Researcher: The target is the Spo0E like sporulation regulatory protein from Eubacteriales: MINISLTFDEEMKLYTLIKIELRHCIKEKRSYEKKLKKNEISEEWIKSTEHVMRYLDENIKAYKAIYNKLNKK

The starting antibody Fv, numbered sequentially along each chain, is: VH: QVQLVQSGAEVKKPGSSVKVSCKASGGSFDDGNLHWVRQAPGQGLEWMGGIILLIEDPDYNQRFKGRVTITADESTSTAYMELSSLRSEDTAVYYCARTNPLFRFKSPLVYWGQGTLVTVSS VL: DIVMTQTPLSLSVTPGQPASISCRSSQSLVNSNGNTYLHWYLQKPGQSPQLLIYFASNRQSGVPDRFSGSGSGTDFTLKISRVEAEDVGVYYCMQTLYTPPTFGQGTKLEIK

A model of the two together, with the target as the first chain:
Amino acid sequence: MINISLTFDEEMKLYTLIKIELRHCIKEKRSYEKKLKKNEISEEWIKSTEHVMRYLDENIKAYKAIYNKLNKK
Amino acid sequence: QVQLVQSGAEVKKPGSSVKVSCKASGGSFDDGNLHWVRQAPGQGLEWMGGIILLIEDPDYNQRFKGRVTITADESTSTAYMELSSLRSEDTAVYYCARTNPLFRFKSPLVYWGQGTLVTVSS
Amino acid sequence: DIVMTQTPLSLSVTPGQPASISCRSSQSLVNSNGNTYLHWYLQKPGQSPQLLIYFASNRQSGVPDRFSGSGSGTDFTLKISRVEAEDVGVYYCMQTLYTPPTFGQGTKLEIK
């Protein structure tokens, strides 16, 4: 476990950055979900698309945890 | 222009539940935080709970001991507050309110709905 | 829970005269980040609350400059330099540093 001290300005910069990236990841995952549902991803790219979506899930989980902690400070 | 429009007044019997809606327009729905505040007739203001809209993470006033459930539906831009096991002292006007989207959960409540009167009587 | 105590609970003011409302918290409202999590609201008759002052001393957009907030730690004051008829209603202080956020009991302002 690592403890760091942030100034208010640093907290707000990080909060904003995490919010933007979290929203981006959620939107990207939704976009891929729609394309897979409509069969708009060619067969040769399905496996890589599913890999990217798992990566997005991992990031979304981590960013949600950070966002919640920063939001409630 | 951010606007919050709440569902209409309700009359409920003790022991039942009520679910109040709060429809948001203007701006991004998942930006910022939404809170519920109630006011008994002739009384002051009491915070019930709030929700971080982007992640749908609610936080509650422990005074209500699990009787309150706060949810949101991005597809309809609507938040909900459900209060169960109603008692006569739950008679109040229930407000939804939002923080500025650039600020965090502990920020002041800037945008307020019109309020929803819930009357609990036998 | 943090207790917010307002004085006076009722205030009757001649138009054009100043008004002052005090709010005291049971604990300091200054966060480690230096901000003070105390806000002031006005609830006009028959209306929803409206934000006047946030973080102790900042006026919300559209609020006349005759309203000012001051104080630090546990003692806070809302001042109206010249009361107008449109200022009638109930004034509330609110703290948002600790969960649950809590309000003062309100100060009713009337015109004499």

Modeller: All structures and binding effects here are predicted by computation rather than measured.

Researcher: What does glutamine in place of heavy-chain Phe105 do?

Modeller: It is disfavored by the calculation, so the start remains the reference. Phe105 rests against target Asn71 and hydrogen-bonds to it through its backbone. Glutamine yields no reliable pose, suggesting that the ring helps position that backbone.

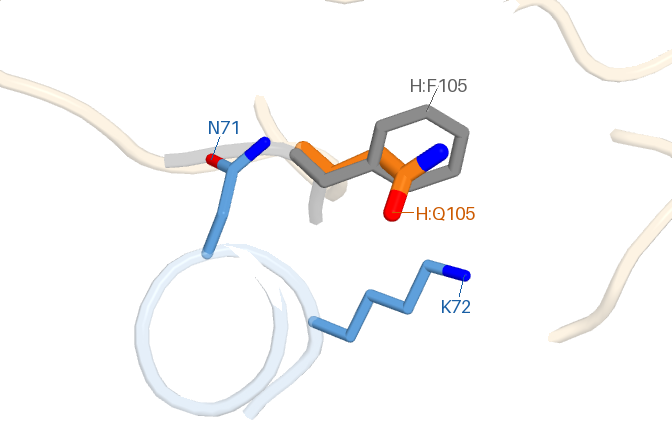
Glutamine (orange) in place of heavy-chain Phe105 (gray), with target Asn71 and Lys72 (blue). Throughout, dashed lines are the polar contacts of just the one model drawn; only those that persist from model to model count as bonds in the text.

Researcher: And arginine in place of heavy-chain Lys106?

Modeller: The score is about level, and the reference stays. Arginine keeps the contact with target Lys73 but drops a hydrogen bond to the target's Lys72 backbone. A new one between light-chain Asn33 and target Glu11 may compensate.

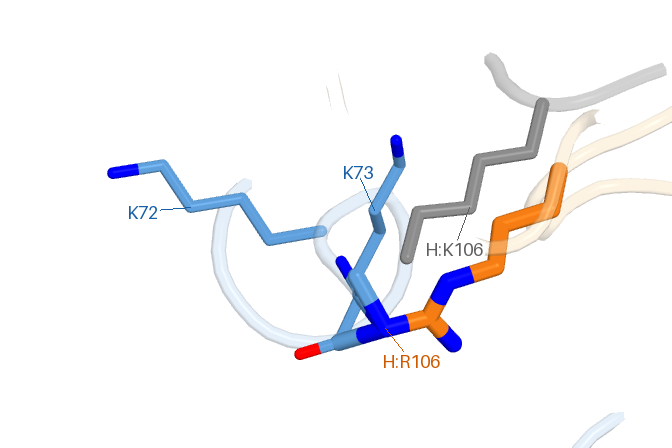
Arginine in place of heavy-chain Lys106, with target Lys72 and Lys73.

Researcher: What about asparagine in place of heavy-chain Asp59, with isoleucine in place of heavy-chain Lys106?

Modeller: The calculation has no real preference, so neither is kept. Position 59 grazes target Lys72 either way. Isoleucine loses lysine's hydrogen bond, perhaps offset by heavy-chain Phe103 settling against target Phe8 and Met12.

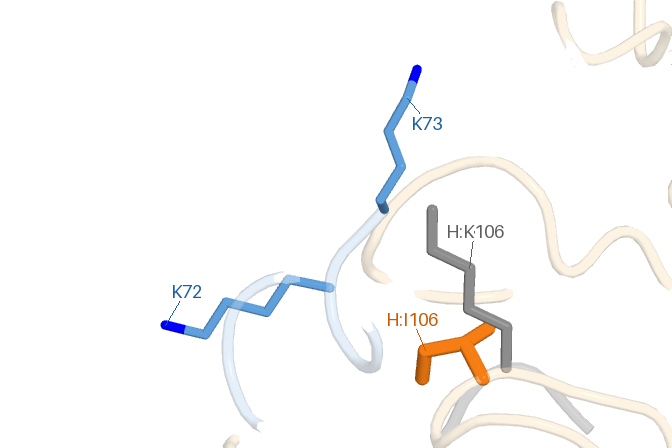
Isoleucine in place of heavy-chain Lys106, with target Lys72 and Lys73.

Researcher: Methionine in place of heavy-chain Asp31?

Modeller: It roughly ties with the reference, which stands. Salt bridges to target Lys19 and Arg23 give way to packing against both and a backbone hydrogen bond to Lys19, apparently an even trade.

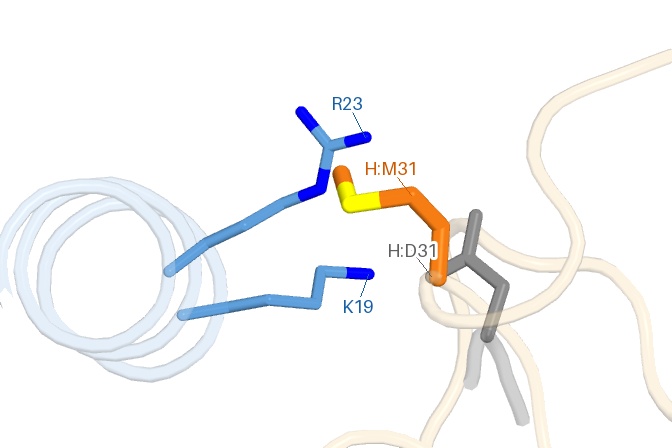
Methionine in place of heavy-chain Asp31, with target Lys19 and Arg23.

Researcher: How does lysine in place of heavy-chain Leu102 fare?

Modeller: This variant is superior by the score and becomes the reference. Either residue only skims the target near Tyr15, so the benefit may be indirect. In the same CDR-H3 loop, Phe103 gains contact with target Phe8 and Met12, and Lys106 with target Lys72, although some other contacts lapse.

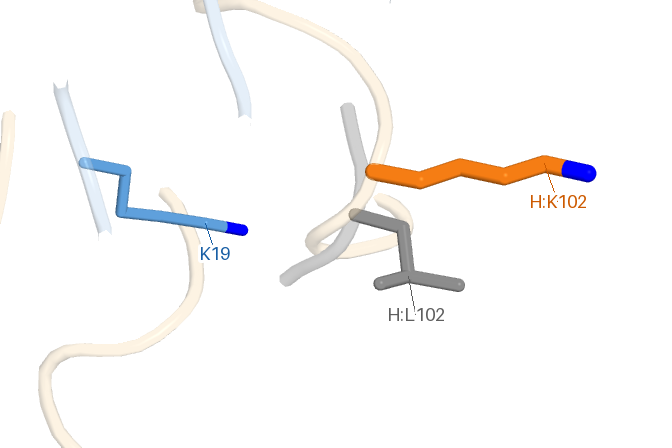
Lysine in place of heavy-chain Leu102, with target Lys19.

Researcher: Suppose the heavy chain takes leucine in place of Ile52 and proline in place of Ile55, and the light chain methionine in place of Ser32 and arginine in place of Tyr37?

Modeller: That is strongly disfavored, with no dependable pose. The CDR-H2 isoleucines had covered target Lys64, Tyr67, Asn68 and Asn71. Light-chain Ser32 had hydrogen-bonded to target Lys73, while Tyr37 was peripheral. Proline might distort its loop, but no single mutation can be blamed.

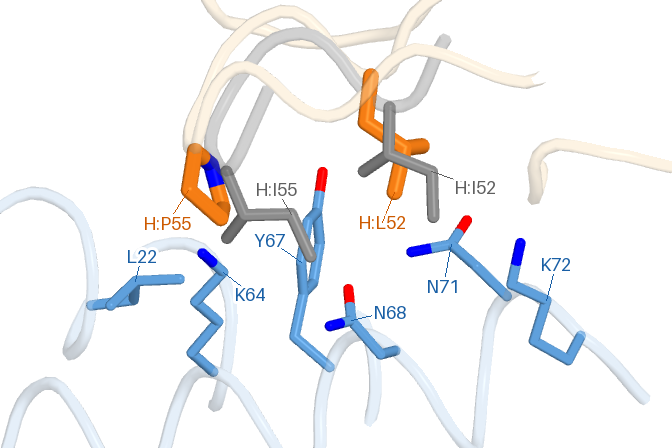
Proline in place of heavy-chain Ile55 and leucine in place of Ile52, with target Leu22, Lys64, Tyr67, Asn68, Asn71 and Lys72.

Researcher: Arginine in place of heavy-chain Pro101, with glycine in place of heavy-chain Lys102?

Modeller: The calculation favors the pair, making it the new reference. Neither new residue grips the target, and proline's backbone hydrogen bond to target Lys19 goes. However, heavy-chain Arg104 gains packing against target Glu11, Met12 and Leu70, possibly because the loop is more flexible.

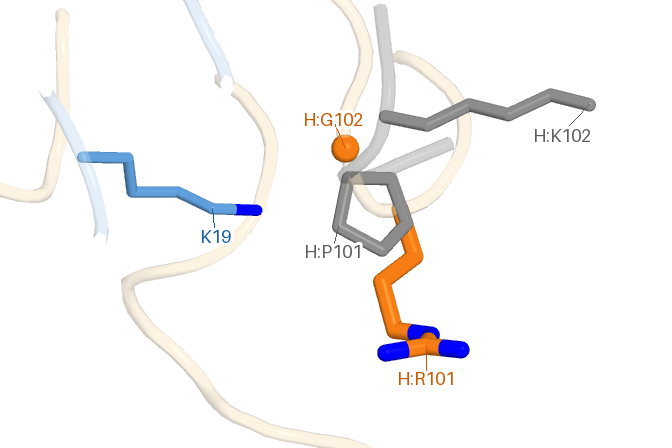
Glycine in place of heavy-chain Lys102 and arginine in place of Pro101, with target Lys19.

Researcher: What about threonine in place of both heavy-chain Ile55 and Arg104, tyrosine in place of light-chain Asn33, and alanine in place of light-chain Gln60?

Modeller: The variant is inferior by the score. Thr55 adds a hydrogen bond to target Asn68, Tyr33 reaches the target's Leu6 backbone, and position 60 makes no lasting contact. Thr104, though, loses arginine's salt bridge to target Glu11 and its hydrogen bond to the target's Leu70 backbone, a plausible but unisolated cause.

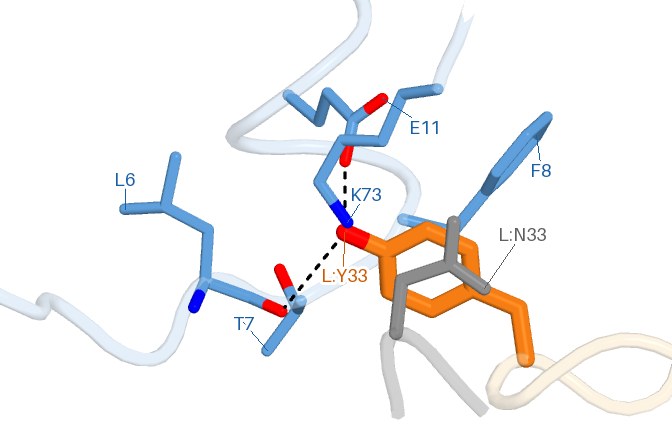
Tyrosine in place of light-chain Asn33, with target Leu6, Thr7, Phe8, Glu11 and Lys73.

Researcher: Lysine in place of heavy-chain Leu54, plus leucine in place of heavy-chain Lys106?

Modeller: The calculation heavily disfavors them and finds no trustworthy pose. Leu54 had nestled against target Leu22 and Tyr67, and Lys106 against target Lys72. Since position 106 tolerated isoleucine earlier, putting a charge on the hydrophobic patch is the likelier problem.

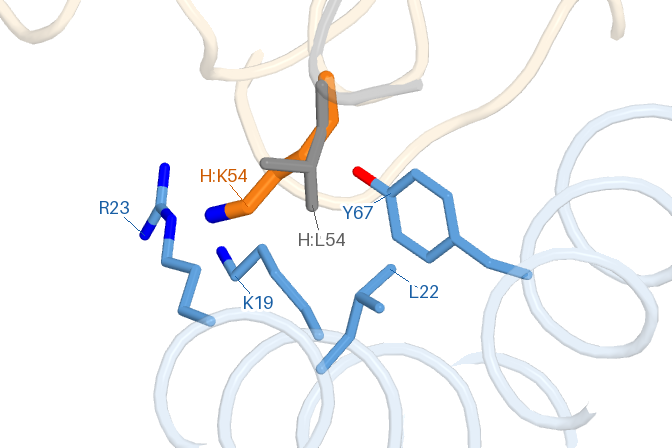
Lysine in place of heavy-chain Leu54, overlaid on the earlier design's pose, with target Lys19, Leu22, Arg23 and Tyr67.

Researcher: Glutamate in place of heavy-chain Phe103, with histidine in place of light-chain Asn33?

Modeller: The score hardly moves, and the reference holds. Glu103 gains a backbone hydrogen bond to target Tyr15. His33 still meets target Thr7, Phe8 and Glu11 but loses the backbone pairing with Phe8, so the effects may cancel.

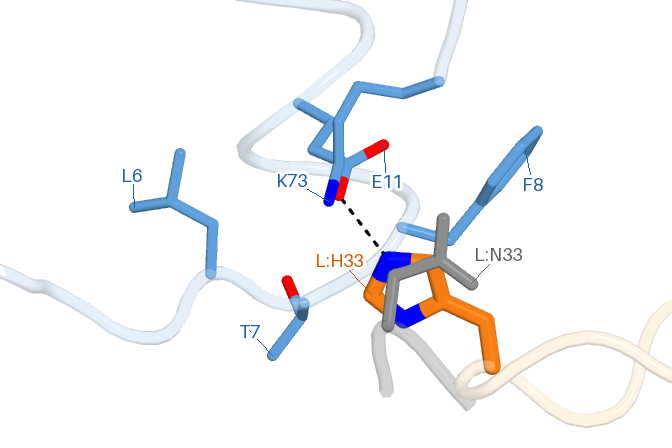
Histidine in place of light-chain Asn33, with target Leu6, Thr7, Phe8, Glu11 and Lys73.

Researcher: And methionine in place of heavy-chain Asp31, with serine in place of light-chain Asn31?

Modeller: That is far inferior by the score. Methionine swaps the salt bridge to target Lys19 for packing, while light-chain positions 31 and 37 lose hydrogen bonds to the target's Lys73 backbone. Methionine alone was neutral, which casts suspicion on serine, though the reference has since changed.

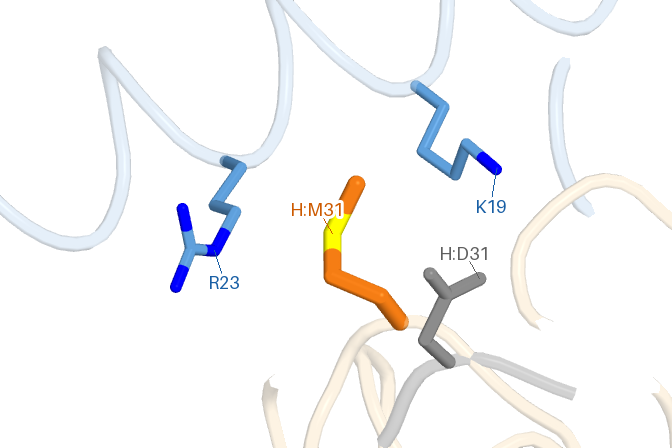
Methionine in place of heavy-chain Asp31, with target Lys19 and Arg23.

Researcher: What of histidine in place of light-chain Asn33 alone?

Modeller: It is disfavored. The backbone pairing with target Phe8 disappears again, and heavy-chain Arg104 loses packing against target Glu11 and Leu70. By comparison, heavy-chain Glu103 seems to have offset a cost of histidine.

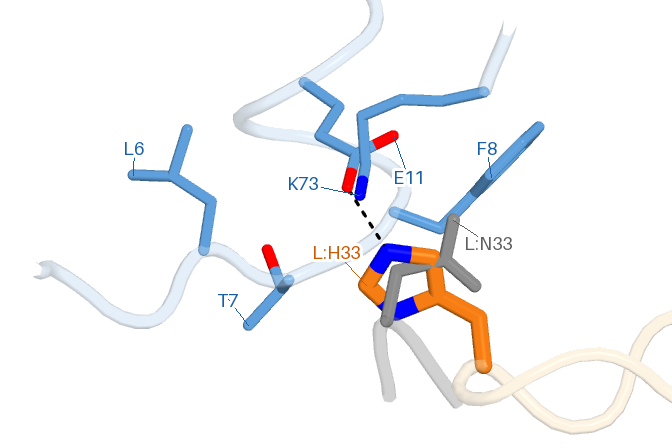
Histidine in place of light-chain Asn33, with target Leu6, Thr7, Phe8, Glu11 and Lys73.

Researcher: Suppose histidine in place of light-chain Asn33 accompanies heavy-chain threonine in place of Ile55, proline in place of Arg101 and glutamate in place of Phe103?

Modeller: This combination is favored and becomes the reference. Thr55 keeps isoleucine's packing and adds a hydrogen bond to target Asn68. Pro101 makes no persistent contact, but heavy-chain Asp31 regains its salt bridge to target Arg23. Glu103 and His33 interact as in their neutral pairing, so the gain presumably involves Thr55, Pro101 or both.

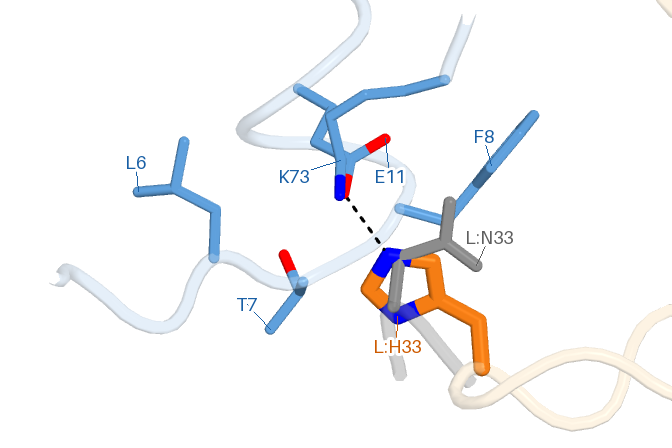
Histidine in place of light-chain Asn33, with target Leu6, Thr7, Phe8, Glu11 and Lys73.

Researcher: Valine in place of light-chain Asn35?

Modeller: The score is essentially unchanged, and valine is not kept. Asparagine merely brushes target Phe8 and valine makes no stable contact, so little seems at stake.

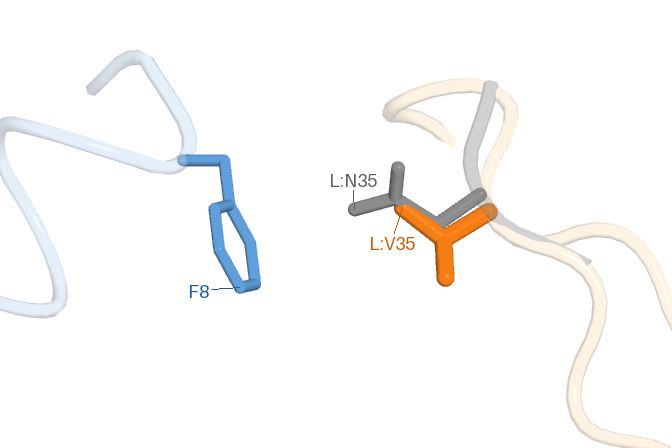
Valine in place of light-chain Asn35, with target Phe8.

Researcher: In the heavy chain, what about glutamate in place of Asp30, serine in place of Asp31, histidine in place of Thr55 and leucine in place of Phe105?

Modeller: The variant is sharply disfavored and cannot be placed reliably. The original residues held salt bridges to target Lys19 and Arg23 and hydrogen bonds to target Asn68 and Asn71. Disturbing several anchors together may be too much.

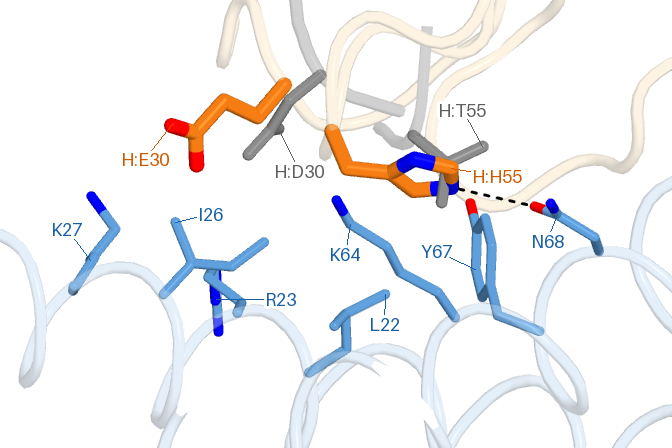
Histidine in place of heavy-chain Thr55 and glutamate in place of Asp30, with target Leu22, Arg23, Ile26, Lys27, Lys64, Tyr67 and Asn68.

Researcher: And heavy-chain threonine in place of Asn33, aspartate in place of Thr55 and tryptophan in place of Arg104, with leucine in place of light-chain Asn35?

Modeller: By the score, it is greatly inferior. Thr33 loses the hydrogen bond to target Asn71, Asp55 loses packing against target Tyr67 and Asn68, and Leu35 has no firm contact. Trp104 lies against target Phe8 and Met12 but cannot form the salt bridge to Glu11. These losses may add up.

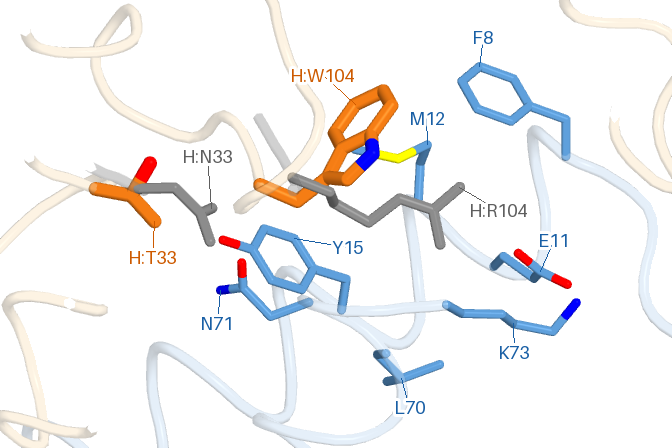
Tryptophan in place of heavy-chain Arg104 and threonine in place of heavy-chain Asn33, with target Phe8, Glu11, Met12, Tyr15, Leu70, Asn71 and Lys73.

Researcher: Which design ranks highest overall?

Modeller: The current reference, whose predicted binding is far superior to the start's. It carries heavy-chain Thr55, Gly102 and Glu103 and light-chain His33, with heavy-chain Pro101 restored: VH: QVQLVQSGAEVKKPGSSVKVSCKASGGSFDDGNLHWVRQAPGQGLEWMGGIILLTEDPDYNQRFKGRVTITADESTSTAYMELSSLRSEDTAVYYCARTNPGERFKSPLVYWGQGTLVTVSS VL: DIVMTQTPLSLSVTPGQPASISCRSSQSLVNSHGNTYLHWYLQKPGQSPQLLIYFASNRQSGVPDRFSGSGSGTDFTLKISRVEAEDVGVYYCMQTLYTPPTFGQGTKLEIK

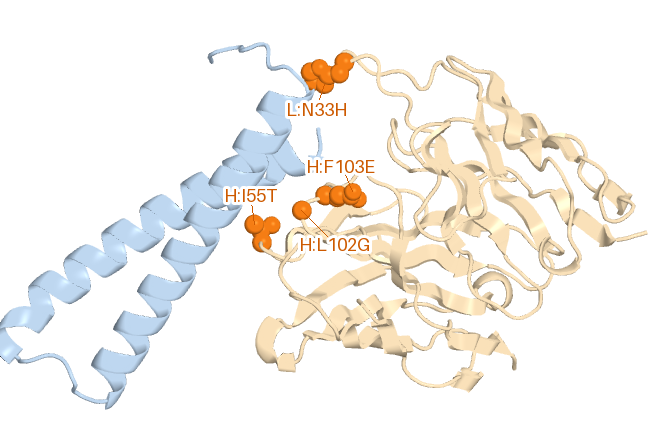
The final complex, with the target pale blue, the binder pale orange and side chains differing from the start as orange spheres.

Researcher: What does this target want from a binder?

Modeller: The predictions favor an interface carried mainly by the heavy chain. Its acidic Asp30 and Asp31 face the target's Lys19 and Arg23 patch, its Asp57 and Asp59 meet target Lys72, and its Glu74 meets target Arg30. Hydrophobic heavy-chain Ile52 and Leu54 cover target Tyr67, while Thr55 both packs and hydrogen-bonds. Heavy-chain Asn33 and aromatic Phe105 hold target Asn71, and the long, positive Arg104 reaches target Glu11.

Heavy-chain position 106 and light-chain position 35 appear more tolerant. The predictions argue against glutamine at heavy-chain 105 and against light-chain His33 on its own. Less certainly, since these mutations came in groups, they also discourage a charge at heavy-chain 54, proline at heavy-chain 55, and replacing heavy-chain Arg104 or light-chain Asn31.